Client: The surface this antibody Fv covers on the bacterial toxin RelE takes in the N-terminus, one helix and the loop after it. I number each chain sequentially.

Target: MVEKRLLWSGTSKADLKAFPADARRVAGYQLWLVQLGRNPDDWKPLPTVGIGVKEIRIHTGREHRVIYIASFGEGIYVLHAFEKKTRKTSKPDLELAGSRLREVIRRHRAREAERR

Starting design: VH: QVQLLESGGKLVKPGGSLRLSCAASGFTSGVYLDIWIRQAPGKGLEWISYISSSSSYIIYADSLMGRFTISRDNAKNSLYLQMNSLRTEDTAVYYCARALFTERGGRYVITGIQHWGQGTLVTVSS VL: DIVMTQSPLSLPVTPGEPASISCRSSQSLVSRDGITYLEWYLQKPGQSPQLLIYLVSNRASGVPDRFSGSGSGTDFTLKISRVEAEDAGVYYCMQANGPLYTFGGGTKVEIK

Backbone model:
């Protein structure tokens, strides 16, 4: 019985570390819940990015978001972390998360092919 | 038989530093939290900090104001609390403790702080 | 921080009689997954605390069935159906809904 691993796509780890201290603290806890197999306290699905993709919603006086997927056996991929500047998550942020998910899928398929 | 055993409590002057240790023995591997809890003389229990079994998650009570650091050494199966800038209000018995999780429906659910050490007394006084 | 408020602060009881301890949280302890992370601890004189109840109503291993927990949302109760002399001590509720854990102030149960 072990915690699920966090796996970081692109600059997502550095971007999360650059959050203000209060937002970083909340983000760390919510990702810890996901490592325990739980949902974050405040989240929504992002099916336009991909099946199983979720957005953690972080409210600390500013609005932050962490986009992740936990459908892969090797761990939880953190696809994107950012401050939300408008009421809706921007199209560039959704597109970046989608691009990173496609790279995760490519790498996963390559690993499966090598095991054969 | 599982055991948690604290050590390092002693008399320290205000502004000083002290490191507490907690040796764990007899536990099986798994998902758990290692926890420091203190109790000032005649007072209630106060949670200080916890660290996950993988050390991937650490958090502190706000009242510590960055003066304390929790850590683990997995090779020694040991938990530590580094205390700096000690104040008279830090005088307390310090307990190490372990909270366990169980798997229910594909997720880990905390099942309480099932194991406690006997505590070590820290006295901060001129 | 979630504030945990216990009542009464002191509870003298006669052996064989029931006892009831209240714990109230400043906000709901129900997580998004529907689980309520509320625990009860007993600290007997001169001893370390020990777990009695976790997840509102589950007795920890070795805890007698005269102990029961109940409640929901913000209001929780620990009951002892028939108090015994060994039940003397200070009882604490604690929320583990995270990220910060908070103990209640304690209820001292004294045997008359």
């Amino acid at each position: 019985m072990v915690e699920k691993r966090l796996l970081w796509s692109g600059t997502s780890k550095a971007d999360l570390k650059a959050f203000p201290a209060d937002a970083r603290r909340v983000a760390g806890y919510q990702l810890w819940l996901v490592q325990l197999g739980r949902n974050p306290d405040d989240w929504k699905p992002l099916p336009t990015v991909g099946i199983g993709v979720k957005e953690i919603r972080i409210h600390t006086g500013r609005e932050h978001r962490v986009i992740y997927i936990a459908s892969f056996g090797e761990g939880i991929y953190v696809l994107h972390a950012f401050e939300k500047k408008t009421r809706k998550t921007s199209k560039p942020d959704l597109e970046l998360a989608g691009s990173r998910l496609r790279e995760v899928i490519r790498r996963h398929r390559a690993r499966e092919a090598e095991r054969r | 038989q599982v055991q948690l055993l604290e050590s390092g409590g002693k008399l320290v002057k205000p502004g000083g530093s002290l490191r507490l240790s907690c040796a764990a023995s007899g536990f099986t591997s798994g998902v758990y939290l290692d926890i420091w809890i203190r109790q000032a003389p005649g007072k209630g229990l106060e949670w200080i900090s916890y660290i996950s079994s993988s050390s991937s998650y650490i958090i502190y009570a706000d009242s510590l104001m960055g003066r304390f650091t929790i850590s683990r050494d997995n090779a020694k199966n040991s938990l530590y609390l580094q205390m700096n800038s000690l104040r008279t209000e830090d005088t307390a018995v310090y307990y190490c403790a372990r909270a366990l999780f169980t798997e229910r429906g594909g997720r880990y659910v905390i099942t309480g702080i099932q194991h406690w050490g006997q505590g070590t007394l820290v006295t901060v006084s001129s | 921080d979630i504030v945990m408020t216990q009542s009464p602060l002191s509870l003298p009881v006669t052996p064989g009689e029931p006892a009831s301890i209240s714990c109230r949280s400043s906000q709901s302890l129900v997580s998004r997954d529907g689980i309520t992370y509320l625990e009860w601890y007993l600290q007997k004189p001169g001893q370390s605390p020990q777990l009695l109840i976790y997840l509102v109503s589950n007795r920890a291993s070795g805890v007698p069935d005269r102990f029961s927990g109940s409640g929901s949302g913000t209001d929780f109760t620990l009951k002892i159906s028939r108090v015994e002399a060994e039940d003397a001590g200070v009882y604490y509720c604690m929320q583990a809904n995270g990220p910060l854990y908070t103990f209640g102030g304690g209820t001292k149960v004294e045997i008359k």

Consultant: Every structure and binding effect here is a computational prediction, with no experimental measurement behind it. Each candidate is compared with the current lead, initially the starting design.

Client: What about heavy-chain p.Gly30Asp and p.Val31Pro? In CDR-H1, Gly30 grazes target Met1, and Val31 rests against target Val2 and Glu3.

Consultant: The candidate badly underperforms in silico, with no reliable binding arrangement. Aspartate may repel target Glu3, or proline may distort the loop.

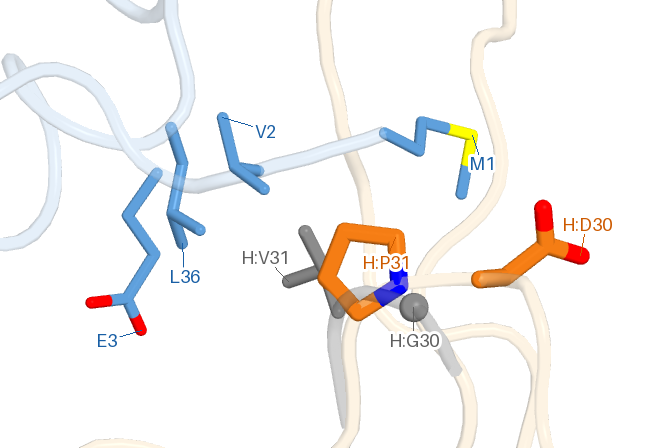
Heavy-chain p.Gly30Asp and p.Val31Pro overlaid on the earlier pose near target Met1, Val2 and Glu3, with old side chains gray, new ones orange and target residues blue. Dashes in these pictures mark polar contacts in a single prediction; the description keeps to bonds found in a majority of the models.

Client: And heavy-chain p.Gly30Leu and p.Tyr57Val with light-chain p.Asp33Trp? Besides Gly30's slight contact, Tyr57 in CDR-H2 covers target Gly28, Tyr29 and Trp32, while Asp33 in CDR-L1 forms a salt bridge with target Arg38.

Consultant: That is a poorer predicted binder. In a shifted pose, Leu30 meets target Val2, Val57 retains only target Trp32, and the new tryptophan lies against target Asn39. Losing aromatic coverage and the salt bridge probably outweighs the added packing.

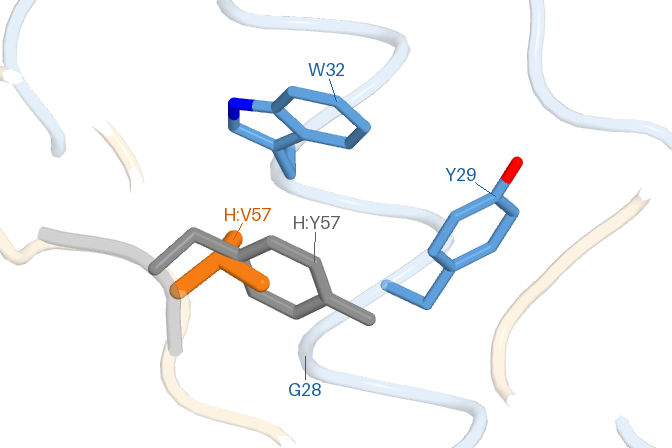
Heavy-chain p.Tyr57Val beside target Gly28, Tyr29 and Trp32.

Client: In CDR-H3, what of heavy-chain p.Gly106His, p.Arg107Trp and p.Tyr108Asp? Gly106 brushes target Gly37, and Arg107 leans on target Arg38. Tyr108 contacts target Met1, Val2 and Leu36, hydrogen-bonding to the backbone of the latter two.

Consultant: These are expected to hurt greatly, and no dependable pose emerges. Aspartate seems ill suited to that hydrophobic patch, though the bulkier neighbors could also interfere.

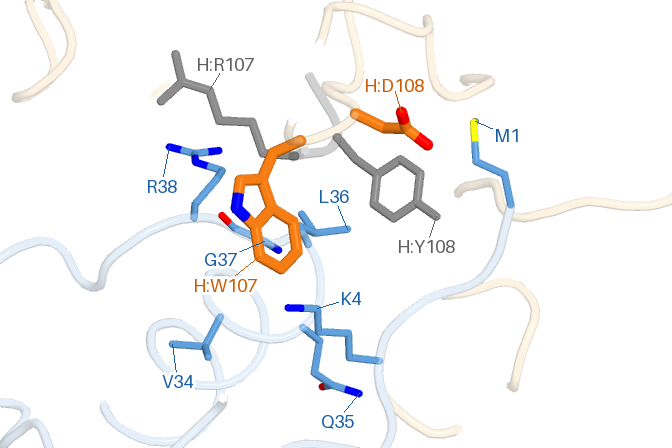
Heavy-chain p.Arg107Trp and p.Tyr108Asp overlaid on the earlier pose near target Met1, Leu36, Gly37 and Arg38.

Client: How about light-chain p.Arg32Tyr and p.Asp33Thr? Arg32 lies against target Asp41 and hydrogen-bonds to its backbone; Asp33 pairs with target Arg38.

Consultant: Predicted binding is far poorer, and the placement is uncertain. Both edits remove a charge complementary to the target loop, a plausible cause.

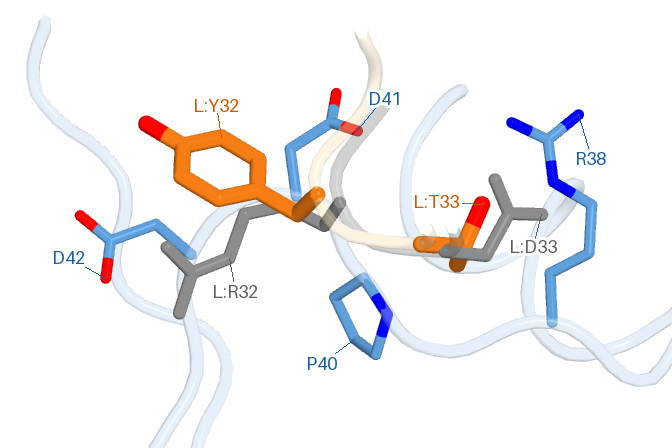
Light-chain p.Arg32Tyr and p.Asp33Thr overlaid on the earlier pose near target Arg38 and Asp41.

Client: Suppose we combine heavy-chain p.Ser52Leu and p.Tyr57Val? Both original residues touch target Trp32, and Tyr57 also spans Gly28 and Tyr29.

Consultant: The pair underperforms heavily in silico, without a convincing pose. Leucine may crowd the tryptophan while valine leaves the helix less covered.

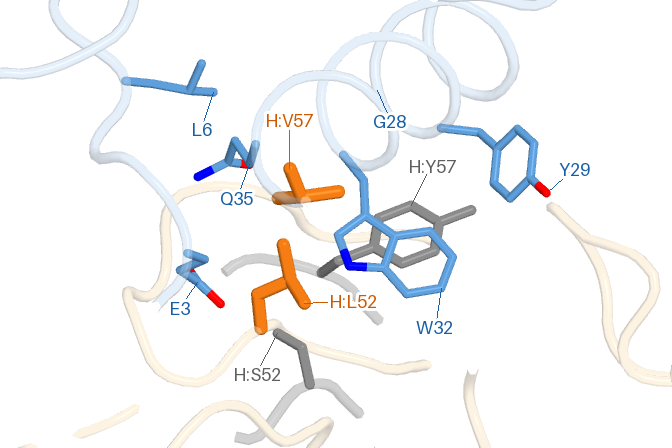
Heavy-chain p.Ser52Leu and p.Tyr57Val near target Gly28, Tyr29 and Trp32.

Client: And heavy-chain p.Ser52Tyr with light-chain p.Asp33Met, changing the residues against target Trp32 and Arg38, respectively?

Consultant: A much poorer predicted binder, with no trustworthy arrangement. Tyrosine may not fit the serine's space, and methionine cannot form the salt bridge.

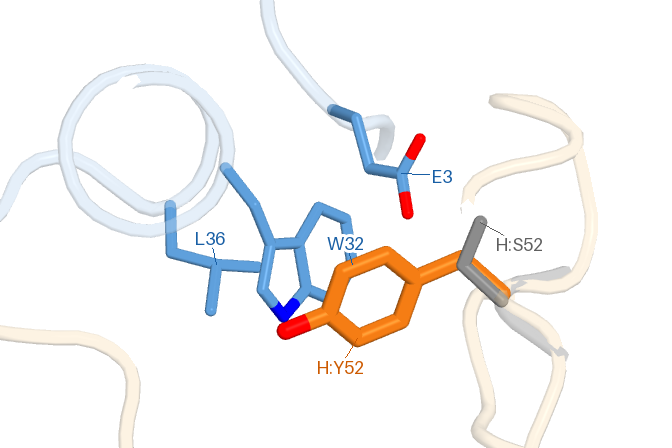
Heavy-chain p.Ser52Tyr overlaid on the earlier pose near target Glu3, Trp32 and Leu36.

Client: What about heavy-chain p.Gly105Asn and p.Arg107Ala with light-chain p.Asn97Ser? Gly105 has no consistent target contact, Arg107 adjoins target Arg38, and Asn97 in CDR-L3 hydrogen-bonds through its backbone to target Tyr29.

Consultant: This candidate outperforms in silico and becomes the current lead. The pose moves: Ala107 settles against target Gly37, Ser97 only skims target Tyr29, and Asn105 still lacks a stable partner. Relieving repulsion between the arginines may contribute, but no edit is isolated.

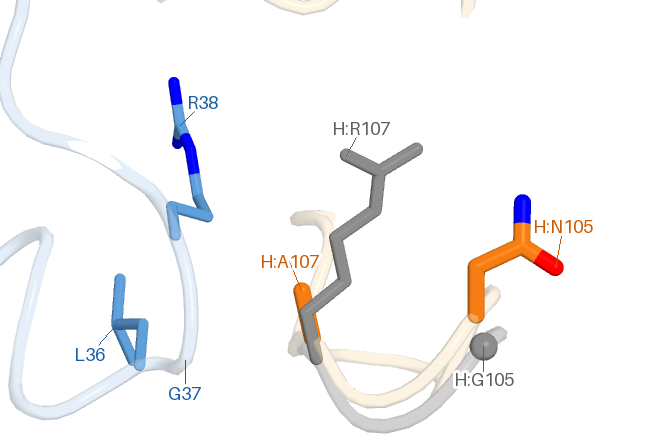
Heavy-chain p.Gly105Asn and p.Arg107Ala near target Leu36, Gly37 and Arg38.

Client: From there, heavy-chain p.Val31Ile, p.Ser52Thr and p.Ala107Glu? Val31 touches target Val2 and Glu3, Ser52 touches target Trp32, and Ala107 touches target Gly37.

Consultant: They are expected to hurt substantially, leaving the pose unresolved. Every side chain grows, so crowding is possible, though the culprit is unclear.

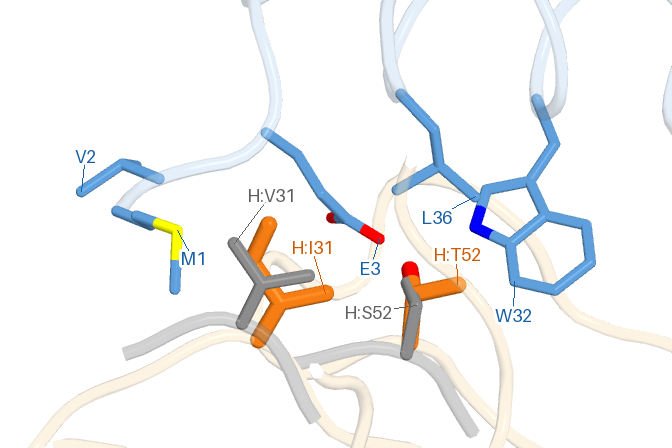
Heavy-chain p.Val31Ile and p.Ser52Thr near target Val2, Glu3 and Trp32.

Client: What does heavy-chain p.Ser56Asp do? This CDR-H2 serine hydrogen-bonds to target Gln35.

Consultant: It gives a far better predicted binder, now the current lead. In an adjusted pose, Asp56 keeps the Gln35 bond, nestles against target Leu6 and hydrogen-bonds to its backbone. Heavy-chain Ser52 also gains a hydrogen bond to target Glu3. The carboxylate probably bridges strand and helix better than a short hydroxyl side chain can.

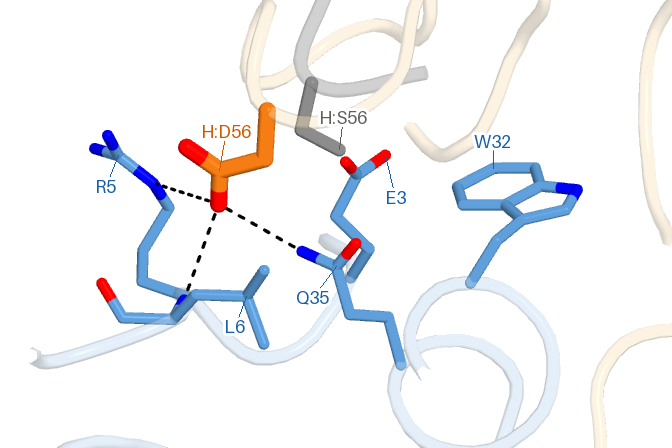
Heavy-chain p.Ser56Asp among target Arg5, Leu6 and Gln35.

Client: And heavy-chain p.Gly30Ser with light-chain p.Arg32Lys? Gly30 now grazes target Met1 and Val2; Arg32 still bonds to the backbone of target Asp41.

Consultant: Together they underperform sharply in silico. The binder shifts, Ser30 hydrogen-bonds to the backbone of target Met1, and Lys32 touches Asp41 without the hydrogen bond. Losing that bond or glycine's flexibility could be responsible.

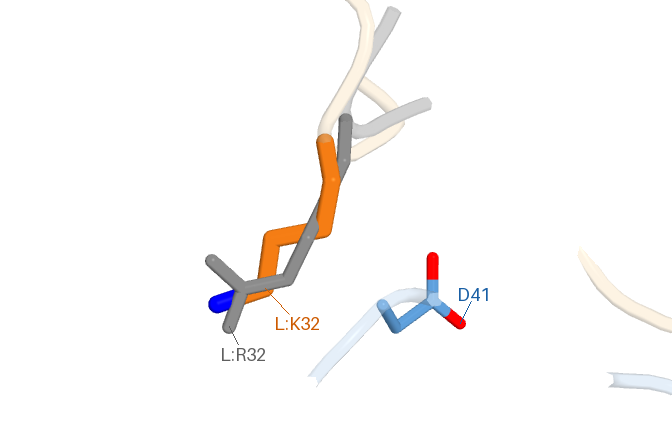
Light-chain p.Arg32Lys beside target Asp41.

Client: What about heavy-chain p.Phe101Tyr and p.Val109Ile with light-chain p.Arg32Lys? In CDR-H3, Phe101 sits against target Trp32 and Leu36, while Val109 has no regular partner. Arg32 holds target Asp41.

Consultant: The combination is expected to hurt considerably. Ile109 reaches target Tyr29 in a displaced pose, but Tyr101 and Lys32 lose steady contact, and heavy-chain Asp56 stops packing against target Leu6. The new contact apparently cannot compensate.

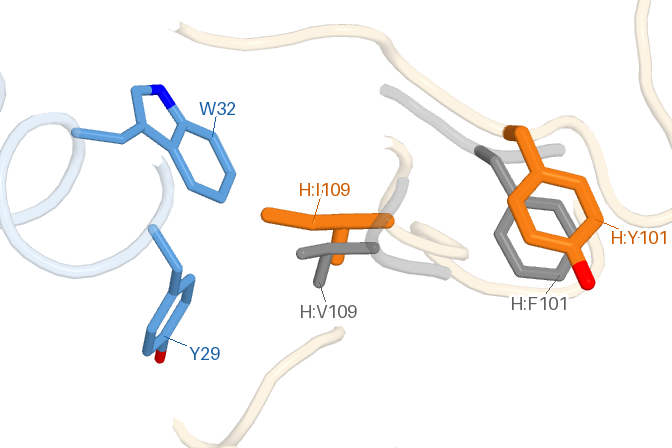
Heavy-chain p.Phe101Tyr and p.Val109Ile near target Tyr29 and Trp32, with the old binder overlaid on the new pose.

Client: And light-chain p.Arg32Tyr with p.Asp33Asn, replacing the partners of target Asp41 and Arg38?

Consultant: Another much poorer predicted binder. Tyr32 lies against target Asp41 and Asp42 without the backbone bond, while Asn33 only brushes Arg38 and Asp41. Heavy-chain Asp56 also loses its Leu6 packing. Asparagine preserves aspartate's shape, so the missing charge may matter, although Tyr32 confounds that reading.

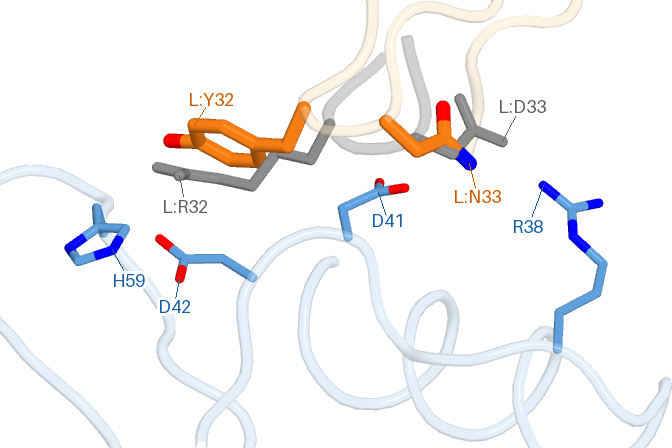
Light-chain p.Arg32Tyr and p.Asp33Asn near target Arg38, Asp41 and Asp42, with the old binder overlaid on the new pose.

Client: How does heavy-chain p.Phe101Tyr fare alone, where the ring meets target Trp32 and Leu36?

Consultant: It underperforms in silico by a wide margin. Tyr101 keeps both contacts, so they do not explain the drop. Perhaps its hydroxyl lacks a partner in this setting.

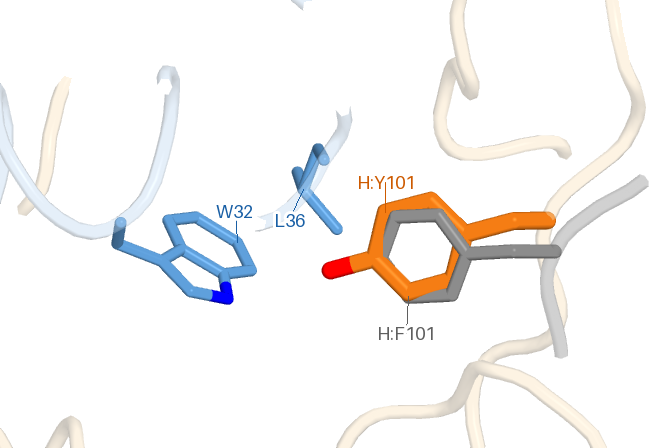
Heavy-chain p.Phe101Tyr beside target Trp32 and Leu36.

Client: And light-chain p.Arg32Lys alone, where arginine touches and hydrogen-bonds to target Asp41?

Consultant: Predicted binding is essentially unchanged, so the current lead stays. Lysine preserves the charge, packing and backbone bond. That suggests heavy-chain p.Gly30Ser, alone or in combination, caused their earlier joint decline.

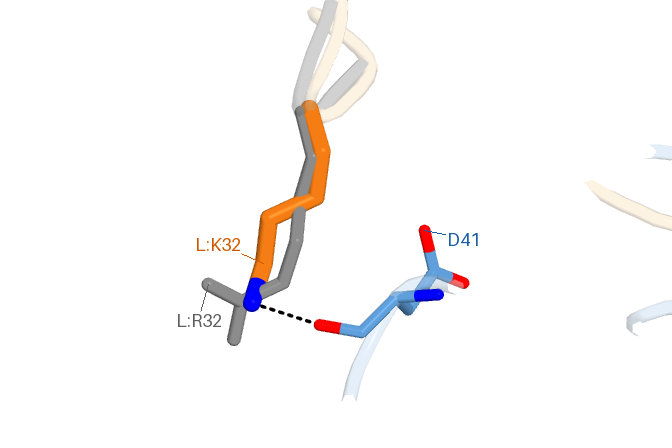
Light-chain p.Arg32Lys next to target Asp41.

Client: What about heavy-chain p.Ser54His with p.Phe101Tyr? Ser54 in CDR-H2 hydrogen-bonds to target Glu3 through backbone and side chain; Phe101 contacts target Trp32 and Leu36.

Consultant: This pair outperforms in silico and becomes the current lead. His54 rests against target Val2 and Arg5, and Tyr101 adds a hydrogen bond to Trp32 while keeping its packing. Heavy-chain Ser52 loses its Glu3 bond, and Asp56 its Leu6 packing. Since tyrosine alone is expected to hurt, histidine may reseat the interface so the hydroxyl finds a partner. Histidine alone is untested.

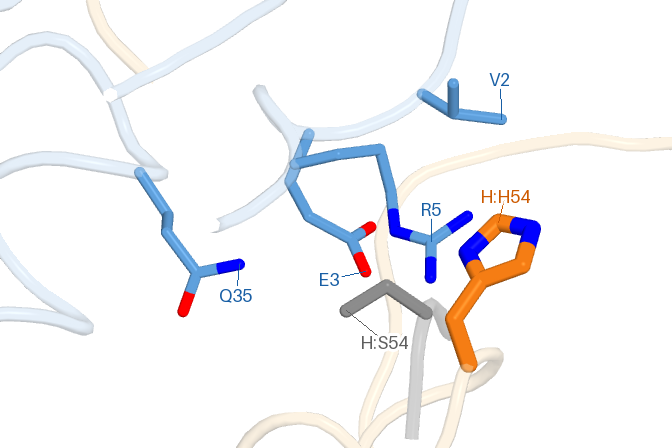
Heavy-chain p.Ser54His among target Val2, Glu3, Arg5 and Gln35.

Client: Which design comes out best overall?

Consultant: That last candidate, a far better predicted binder than the start, with a confidently modelled interface. It carries heavy-chain p.Ser54His, p.Ser56Asp, p.Phe101Tyr, p.Gly105Asn and p.Arg107Ala, plus light-chain p.Asn97Ser.

Final design: VH: QVQLLESGGKLVKPGGSLRLSCAASGFTSGVYLDIWIRQAPGKGLEWISYISSHSDYIIYADSLMGRFTISRDNAKNSLYLQMNSLRTEDTAVYYCARALYTERNGAYVITGIQHWGQGTLVTVSS VL: DIVMTQSPLSLPVTPGEPASISCRSSQSLVSRDGITYLEWYLQKPGQSPQLLIYLVSNRASGVPDRFSGSGSGTDFTLKISRVEAEDAGVYYCMQASGPLYTFGGGTKVEIK

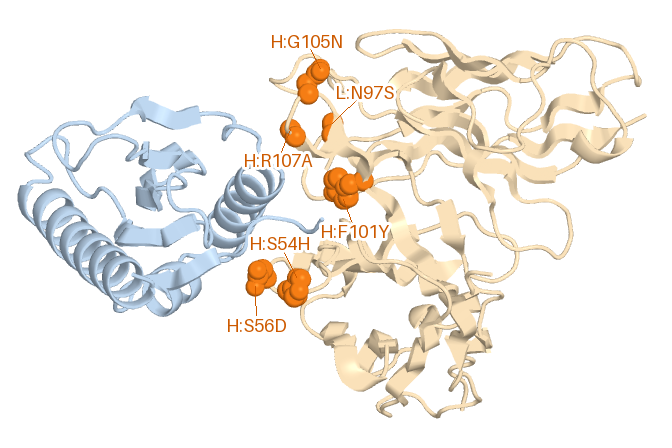
The final complex, with target pale blue, binder pale orange and side chains differing from the start as orange spheres.

Client: So what does this target want from a binder?

Consultant: The predictions favor aromatic coverage of its helix: heavy-chain Tyr57 over target Gly28, Tyr29 and Trp32, heavy-chain 101 against Trp32 and Leu36, and heavy-chain Tyr108 on Leu36. Tyrosine at 101 is favored over phenylalanine only alongside His54.

Around that core, they favor aspartates facing target arginines. Heavy-chain Asp56, the clearest single gain, ends up pairing with Arg5 and bonding to Gln35. Light-chain Asp33 pairs with Arg38, and heavy-chain Asp62, never varied, with Arg25. Light-chain 32 accepts arginine or lysine beside target Asp41, and a small alanine at heavy-chain 107 fits beside target Gly37.

They argue against enlarging heavy-chain Gly30 or Ser52, replacing heavy-chain Val31, Tyr57 or Tyr108, and neutralizing the light-chain charges at 32 and 33, though these cautions all rest on combined edits.